# Supplementary Note: Mutations in an Antibody Fv Directed at an Actinomycete Histidine Kinase

## Target, site and starting design

The target was a histidine kinase from Actinomycetes; the sequence used may be a single domain of it. Histidine kinases are signalling proteins that use ATP to phosphorylate one of their own histidines. The site combined arginine-rich strands with a nearby loop of proline, alanine and glycine. Everything reported here, structures and effects on binding alike, was computed, and nothing was measured.

Target sequence: MAAALSALIADSPVPVDLRVPDDTSVPAAVEAAAYFVVSEALTNAAKHAGAQRCEVTLAGTADGGLTVRVRDDGRGGADPDGAGLDGLRRRVEALDGILSVQSPAGGPTVLSAEFPCAS

The binder was an antibody Fv with a heavy chain (HC) and a light chain (LC), each numbered sequentially from its first residue.

Starting design: VH: EVQLVESGGGLVQPGGSLRLSCAASGFSLSNYAIHWVRQAPGKGLEWVAATDKSGSSKTYADSVKGRFTISADTSKNTAYLQMNSLRAEDTAVYYCARSTEEEFWVFDYWGQGTLVTVSS VL: DIQMTQSPSSLSASVGDRVTITCRASQSIILNLAWYQQKPGKAPKLLIYSVDDLDSGVPSRFSGSRSGTDFTLTISSLQPEDFATYYCQQYKKGSTFGQGTKVEIK

Predicted complex (target, then binder):
């Protein structure tokens, strides 16, 4: 997971500060969803928000789940219920995850997802 | 030096109105969201209202919707809270607070507050 | 609506004690939690945001942690200036504060 995310952020058009835990073990489906969340959030930051920097943080939860957070310094104003986030929300919710998006006009945009431990 | 100074509090009868002011210095209101947070005497904190830094979106707690209006005048670097149809439960110290650059809902600078008392 | 329940409502402690304050969210808030300190007659002061990120100038004896929907503020060695009321704040959906925890000198 860390190597794939490092490759993803190396191709990002904006600088990305990445924090990834060393020894978090999560199911492959959760890893793929986390990668998708980060990829979509970085694309949105670069393409739609005009962001100049992003921060990406992954953290394991105490129960074996995973938290993903992406902050960009762009212009904000994304609609949390808008069609542009529907695919992301559905992907997160398919794994019993929760998506939170805060994007006030003028920014910043903070996108967070949390995936529970697989049962 | 970042400062927020509230004014306009006082004693008002139920059903009355007051306008609170929040004068900002050391930063421009056009670059930061402003929130109002109140605290009834001896009680905890309650978020009241916010305007984003663009001024295009305003949000309110359910307890004040339709009665309170937040606004800002960037030329005076001042935010306002117009409070109408005041009730006894609106009695509180009212703080204005500035969001951080990173988090709209996290408040790194607060004014010292202005007391509003709604009593017969 | 998301409710935040703090415990205890108050506690007495001595200088040098380890103090913990717990805040429970009524539903998942992910990492959208902050802690504020308020001294009598003063405005609240930000201590911690995003569960465990210390605001600039906050002493390292303050720390935050999370277990599910339970969040903890820890003061590792209580100092005289730490006697205050502490509030948690969720900000996943709007903003809701806990009812506060008063830390008093024993």
């Amino acid at each position: 997971m860390a190597a794939a995310l490092s490759a993803l952020i190396a191709d990002s058009p904006v600088p990305v500060d990445l924090r990834v835990p060393d020894d978090t073990s999560v199911p492959a489906a959760v890893e793929a969803a986390a990668y998708f969340v980060v990829s979509e959030a970085l694309t949105n930051a670069a393409k739609h928000a005009g962001a100049q920097r992003c921060e990406v943080t992954l953290a394991g939860t105490a129960d074996g789940g995973l938290t993903v957070r992406v902050r960009d310094d762009g212009r904000g104003g994304a609609d949390p219920d808008g069609a542009g986030l529907d695919g992301l929300r559905r992907r997160v919710e398919a794994l019993d995850g929760i998506l939170s998006v805060q994007s006030p006009a003028g920014g910043p945009t903070v996108l967070s997802a949390e995936f529970p431990c697989a049962s | 030096e970042v400062q927020l100074v509230e004014s306009g509090g006082g004693l008002v009868q139920p059903g009355g109105s007051l306008r609170l002011s929040c004068a900002a210095s050391g930063f421009s209101l056009s670059n930061y969201a402003i929130h109002w947070v109140r605290q009834a005497p001896g009680k905890g904190l309650e978020w009241v209202a916010a305007t984003d830094k663009s001024g295009s979106s305003k949000t309110y707690a359910d307890s004040v919707k339709g009665r309170f209006t937040i606004s800002a005048d960037t030329s005076k670097n001042t935010a306002y809270l117009q409070m109408n149809s005041l009730r006894a439960e609106d009695t509180a110290v009212y703080y204005c607070a500035r969001s951080t650059e990173e988090e709209f809902w996290v408040f790194d600078y607060w004014g010292q507050g202005t007391l509003v008392t709604v009593s017969s | 609506d998301i409710q935040m329940t703090q415990s205890p409502s108050s506690l007495s402690a001595s200088v040098g004690d380890r103090v913990t304050i717990t805040c429970r969210a009524s539903q998942s808030i992910i990492l959208n939690l902050a802690w504020y300190q308020q001294k009598p007659g003063k405005a609240p002061k930000l201590l911690i945001y995003s569960v465990d990120d210390l605001d600039s100038g906050v002493p390292s004896r303050f720390s935050g942690s999370r277990s599910g929907t339970d969040f903890t503020l820890t003061i590792s060695s209580l100092q005289p200036e730490d006697f205050a009321t502490y509030y948690c704040q969720q900000y996943k959906k709007g903003s809701t504060f806990g009812q506060g925890t008063k830390v008093e000198i024993k």

In the starting model, HC CDR2 lay on the target loop: Asp52 and Ser54 touched target Ala105, and the Lys53 side chain hydrogen-bonded to the backbone of target Gly106. In HC CDR3, Glu102 lay against target Arg71, Glu103 formed a salt bridge with target Arg69, and Phe104 met target Pro104. The LC covered the strands through Ile30, Leu31, Ser50, Arg66, Tyr91 and Lys92.

Each mutant was compared with the parent sequence, meaning the best-predicted design at that point; a mutant became the new parent only if it was predicted to bind better.

## LC isoleucine 30 to arginine

The mutation of LC isoleucine 30 to arginine, in CDR1, was predicted to bind far worse than the parent sequence, which was kept. Ile30 had nestled among target Ile98, Ser112, Ala113 and Glu114; Arg30 could not be placed reliably. A likely reason is that a charged side chain suited nonpolar Ile98 and Ala113 poorly.

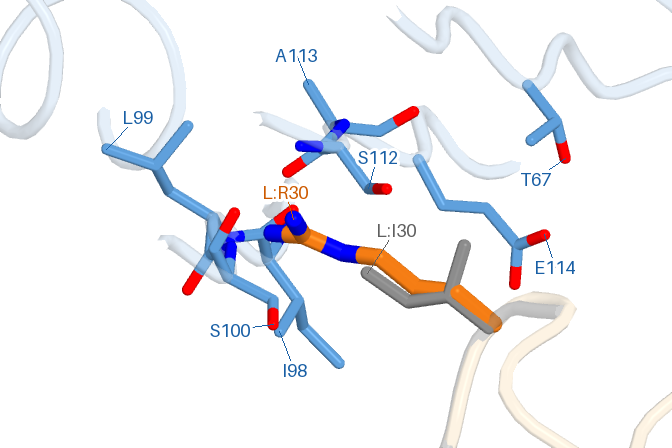
LC isoleucine 30 to arginine, laid onto the parent pose near target Ile98, Ser112, Ala113 and Glu114 (old side chain gray, new one orange, target residues blue). These views use one predicted model apiece and draw its polar contacts as dashes; some don't hold up in repeat predictions, and the text doesn't count them.

## HC aspartate 52 to isoleucine with HC glutamate 103 to isoleucine

Together, HC aspartate 52 to isoleucine (CDR2) and glutamate 103 to isoleucine (CDR3) gave a mutant predicted to bind far worse, and the parent sequence stood. Asp52 had touched target Ala105 and Glu103 had paired with target Arg69; neither isoleucine took up a trustworthy position. Isoleucine cannot form a salt bridge, which probably contributed, but the two effects could not be separated.

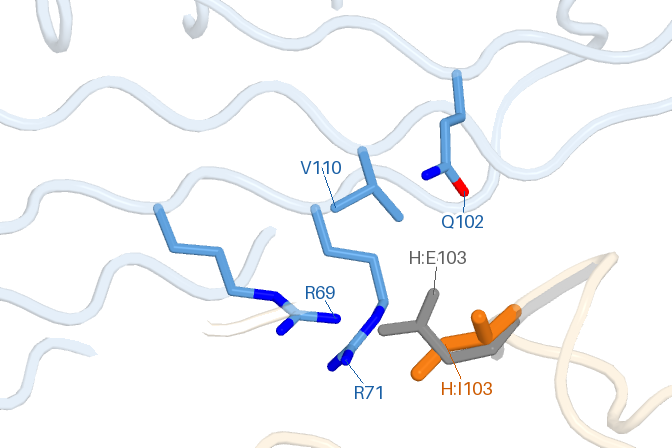
HC glutamate 103 to isoleucine, laid onto the parent pose near target Arg69, Arg71, Gln102 and Val110.

## HC phenylalanine 104 to tyrosine

With HC phenylalanine 104 changed to tyrosine in CDR3, the mutant was predicted to bind worse, so the parent sequence was retained. Phe104 had rested against target Pro104, whereas the placement of Tyr104 was uncertain. The added hydroxyl group may have been unwelcome beside the nonpolar proline.

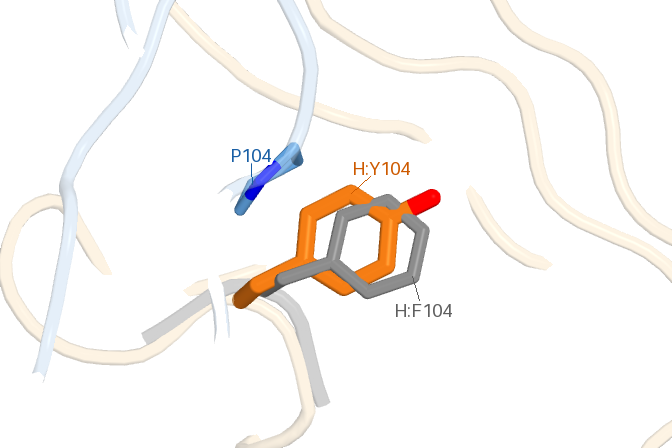
HC phenylalanine 104 to tyrosine, beside target Pro104.

## HC glutamate 101 to valine with LC asparagine 32 to arginine

The double mutant carrying HC glutamate 101 to valine (CDR3) and LC asparagine 32 to arginine (CDR1) was predicted to bind far worse; the parent sequence did not change. The original residues had made only marginal contacts, Glu101 with target Pro108 and Asn32 with target Ser100 and Gln102. Neither replacement was modelled dependably. The pair removed a negative charge and added a positive one at an arginine-rich site, a plausible reason, though the share of each mutation was unresolved.

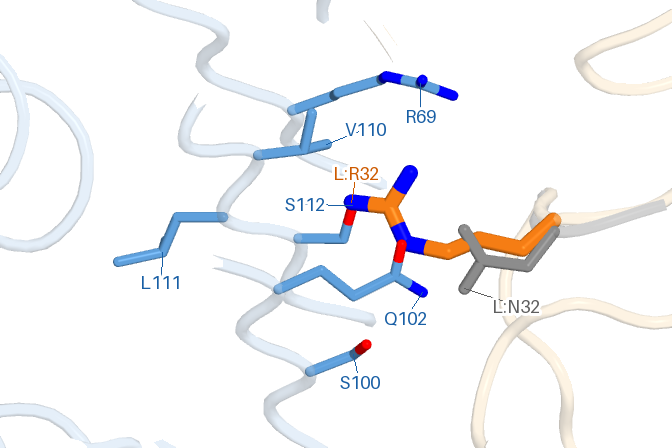
LC asparagine 32 to arginine, laid onto the parent pose near target Arg69, Ser100, Gln102 and Val110.

## HC serine 99 to alanine

HC serine 99 to alanine, in CDR3, was predicted to bind about as well as the parent sequence, and was not carried forward. Neither side chain kept a stable contact with the target, which fits the lack of change. The model also lost the contact between HC Ser54 and target Ala105, with no clear predicted cost.

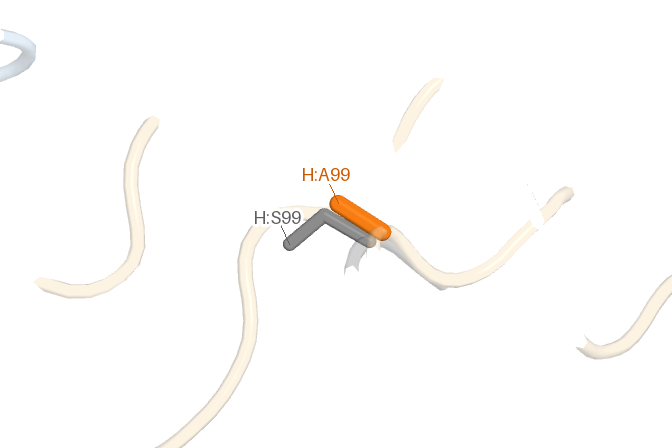
HC serine 99 to alanine, with no target residue close enough to be drawn.

## HC serine 54 to valine

HC serine 54 to valine, in CDR2, was predicted to bind better than the parent sequence and became the new parent. Both side chains met target Ala105, so the contact partner did not change. Valine is larger and less polar than serine, which probably suited the alanine better.

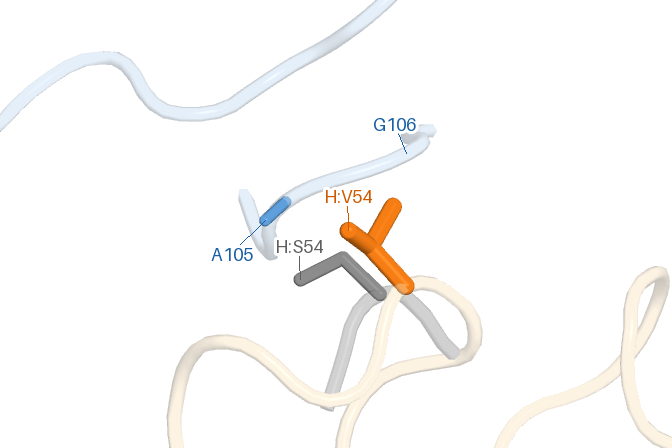
HC serine 54 to valine, near target Ala105 and Gly106.

## HC valine 54 to aspartate

When HC valine 54 was mutated to aspartate, the result was predicted to bind far worse, and valine stayed in the parent sequence. Val54 had covered target Ala105; Asp54 had no well-defined place. A charged side chain was probably a poor match for alanine here.

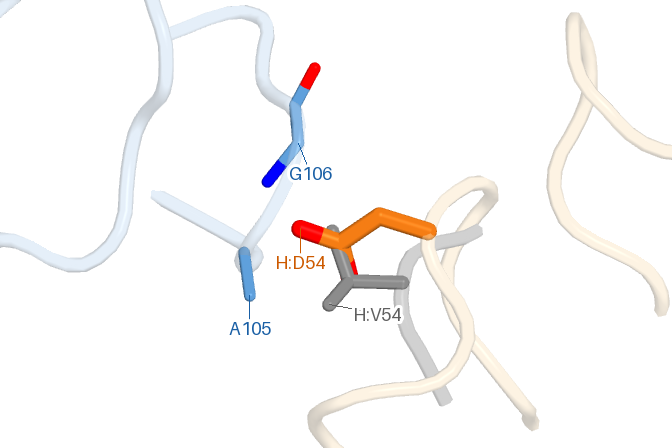
HC valine 54 to aspartate, near target Ala105 and Gly106.

## HC aspartate 52 to valine with HC lysine 53 to glutamine

The paired CDR2 mutations HC aspartate 52 to valine and lysine 53 to glutamine were predicted to bind far worse, leaving the parent sequence in place. Asp52 had touched target Ala105, while the Lys53 side chain had hydrogen-bonded to the backbone of target Gly106. Confidence in both positions was lost. Two charged side chains had become uncharged, which may have mattered, but the mutations were not tested apart here.

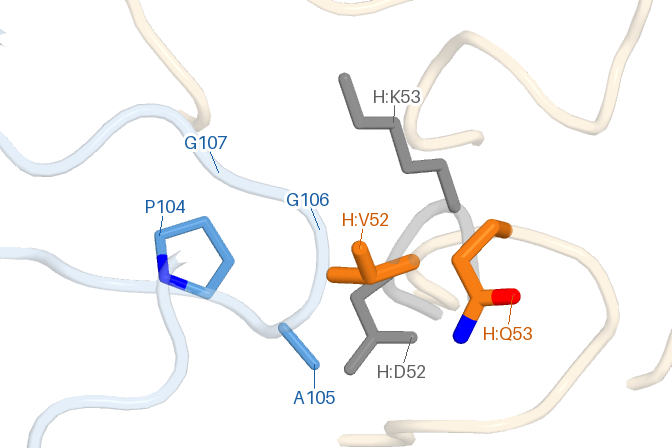
HC aspartate 52 to valine and lysine 53 to glutamine, laid onto the parent pose near target Pro104, Ala105, Gly106 and Gly107.

## HC glutamate 102 to asparagine

HC glutamate 102 to asparagine, in CDR3, was predicted to bind about equally well, and the parent sequence was kept. Asn102 lay against target Arg71 just as Glu102 had. The negative charge at this position was apparently not essential to that contact.

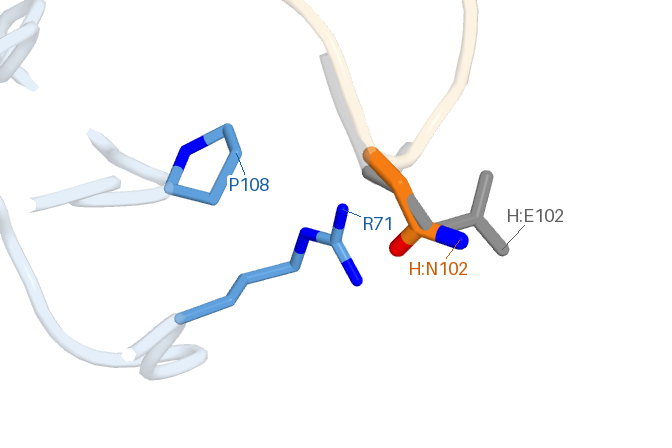
HC glutamate 102 to asparagine, near target Arg71 and Pro108.

## LC asparagine 32 to phenylalanine with LC aspartate 53 to glutamate

Combining LC asparagine 32 to phenylalanine (CDR1) and aspartate 53 to glutamate (CDR2) gave a mutant predicted to bind better, and both mutations entered the parent sequence. Asn32 had only grazed the target, but Phe32 covered target Ser100, Gln102, Val110 and Ser112. Asp53 had been just within reach of target Arg69; Glu53, one carbon longer with the same charge, formed a salt bridge with it. Elsewhere, HC Glu103 switched its salt bridge from Arg69 to Arg71, the HC Glu102 backbone hydrogen-bonded to Arg71, and LC Lys92 exchanged its contact with Ser100 for a backbone hydrogen bond to Gln102. The gain belonged to the pair, not to either mutation alone.

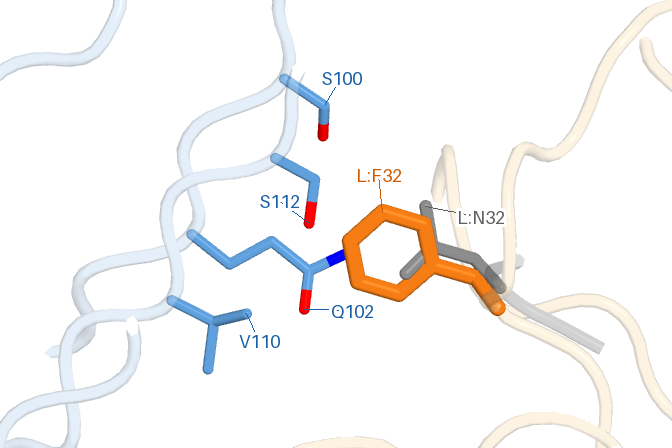
LC asparagine 32 to phenylalanine, near target Ser100, Gln102, Val110 and Ser112.

## HC aspartate 52 to glycine

HC aspartate 52 to glycine, tested alone, was predicted to bind far worse, and the parent sequence was unchanged. The contact with target Ala105 was no longer modelled with confidence. Glycine lacks both the side chain and the charge of aspartate; the contacts did not show which loss mattered more.

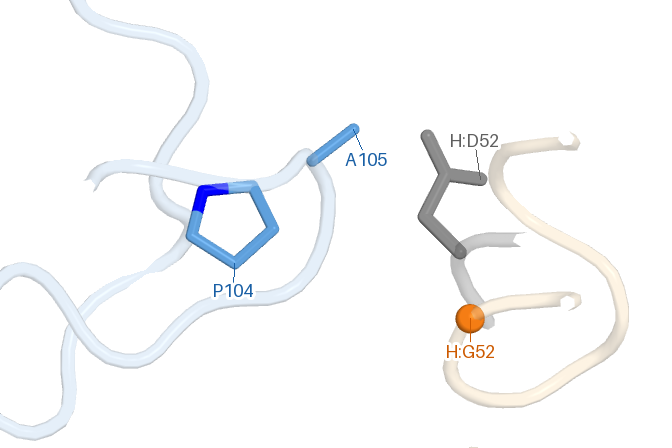
HC aspartate 52 to glycine, near target Pro104 and Ala105.

## HC phenylalanine 104 to arginine

Arginine in place of HC phenylalanine 104 was predicted to bind far worse, so phenylalanine remained in the parent sequence. The contact of Phe104 with target Pro104 gave way to an ill-defined placement. A charged side chain probably matched the nonpolar proline poorly.

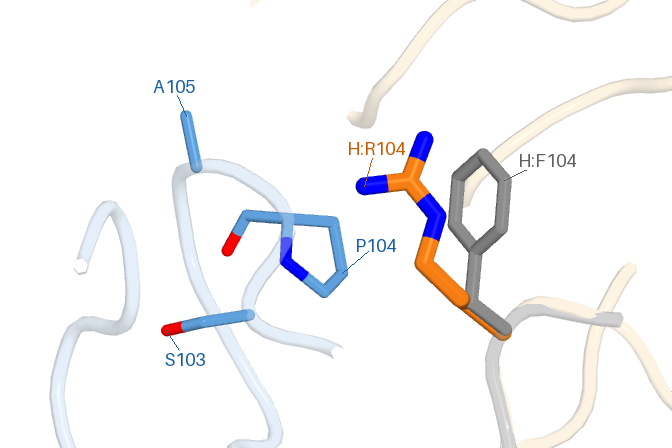
HC phenylalanine 104 to arginine, laid onto the parent pose near target Ser103, Pro104 and Ala105.

## HC lysine 53 to tyrosine

HC lysine 53 to tyrosine was predicted to bind far worse, and the parent sequence kept its lysine. The Lys53 side chain had hydrogen-bonded to the backbone of target Gly106; no reliable contact replaced this. Tyrosine lacks lysine's positive charge and brings a bulky ring, either of which may have been unfavorable.

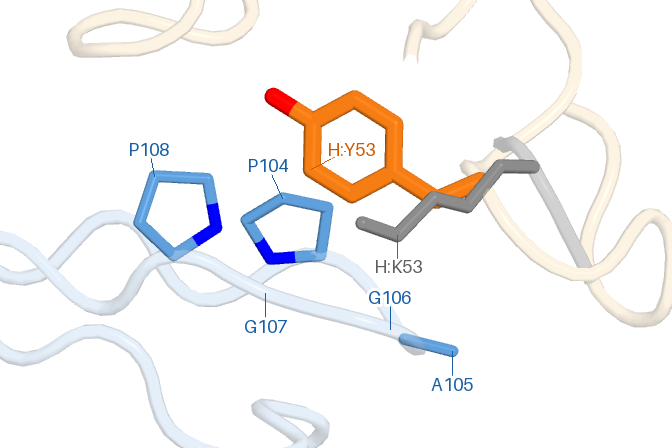
HC lysine 53 to tyrosine, near target Ala105, Gly106 and Gly107.

## LC leucine 31 to aspartate

LC leucine 31 to aspartate, in CDR1, was predicted to bind better and replaced the parent sequence. Leu31 had touched target Thr67, whereas Asp31 formed a salt bridge with target Arg69. The hydrogen bond from LC Ser50 to Arg69 disappeared. Placing a negative charge by this arginine probably outweighed the lost contacts.

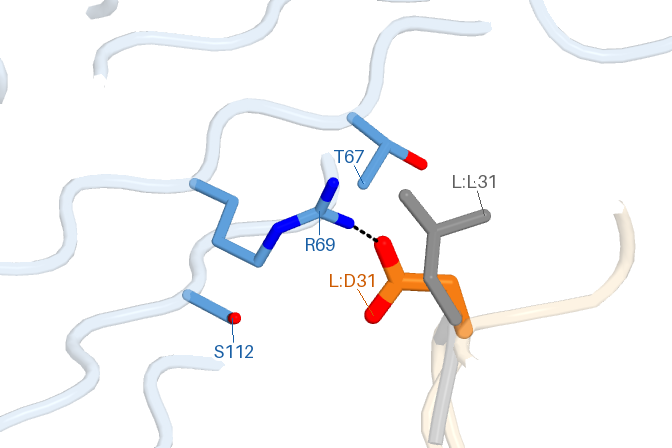
LC leucine 31 to aspartate, near target Thr67, Arg69 and Ser112.

## Final design

The best-predicted design carried HC serine 54 to valine and LC leucine 31 to aspartate, asparagine 32 to phenylalanine and aspartate 53 to glutamate. It was predicted to bind far better than the starting design.

Final design: VH: EVQLVESGGGLVQPGGSLRLSCAASGFSLSNYAIHWVRQAPGKGLEWVAATDKVGSSKTYADSVKGRFTISADTSKNTAYLQMNSLRAEDTAVYYCARSTEEEFWVFDYWGQGTLVTVSS VL: DIQMTQSPSSLSASVGDRVTITCRASQSIIDFLAWYQQKPGKAPKLLIYSVDELDSGVPSRFSGSRSGTDFTLTISSLQPEDFATYYCQQYKKGSTFGQGTKVEIK

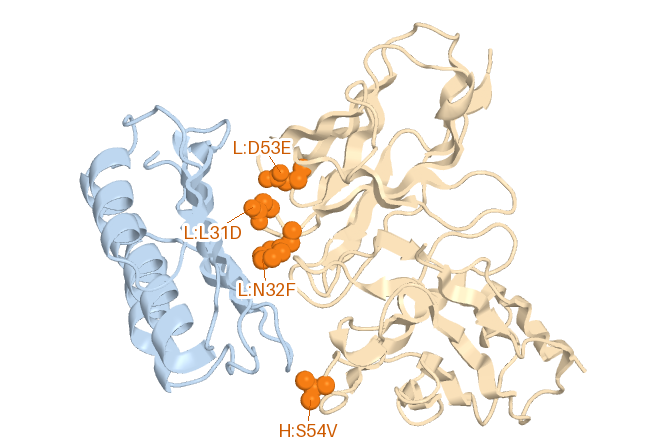
The final complex, with the target pale blue, the binder pale orange and the mutated side chains as orange spheres.

## What this target wants from a binder

On the loop, the predictions favored keeping HC Asp52 and Lys53: every mutant altering either was predicted to bind far worse, although some carried two mutations. At HC position 54, a small nonpolar side chain facing target Ala105 was favored over serine, and aspartate was to be avoided. HC position 104 called for phenylalanine against target Pro104; tyrosine was predicted to be worse and arginine far worse.

On the strands, the predictions favored acidic side chains near target Arg69, with LC Asp31 and Glu53 both bridging to it in the final model and Glu53 also reaching target Arg19. LC position 30 favored isoleucine over arginine. Phenylalanine at LC position 32 provided broad contact, though its benefit was never separated from that of Glu53, and the case against arginine there was likewise clouded by a second mutation. HC positions 99 and 102 tolerated the single changes tried, so they appeared less critical.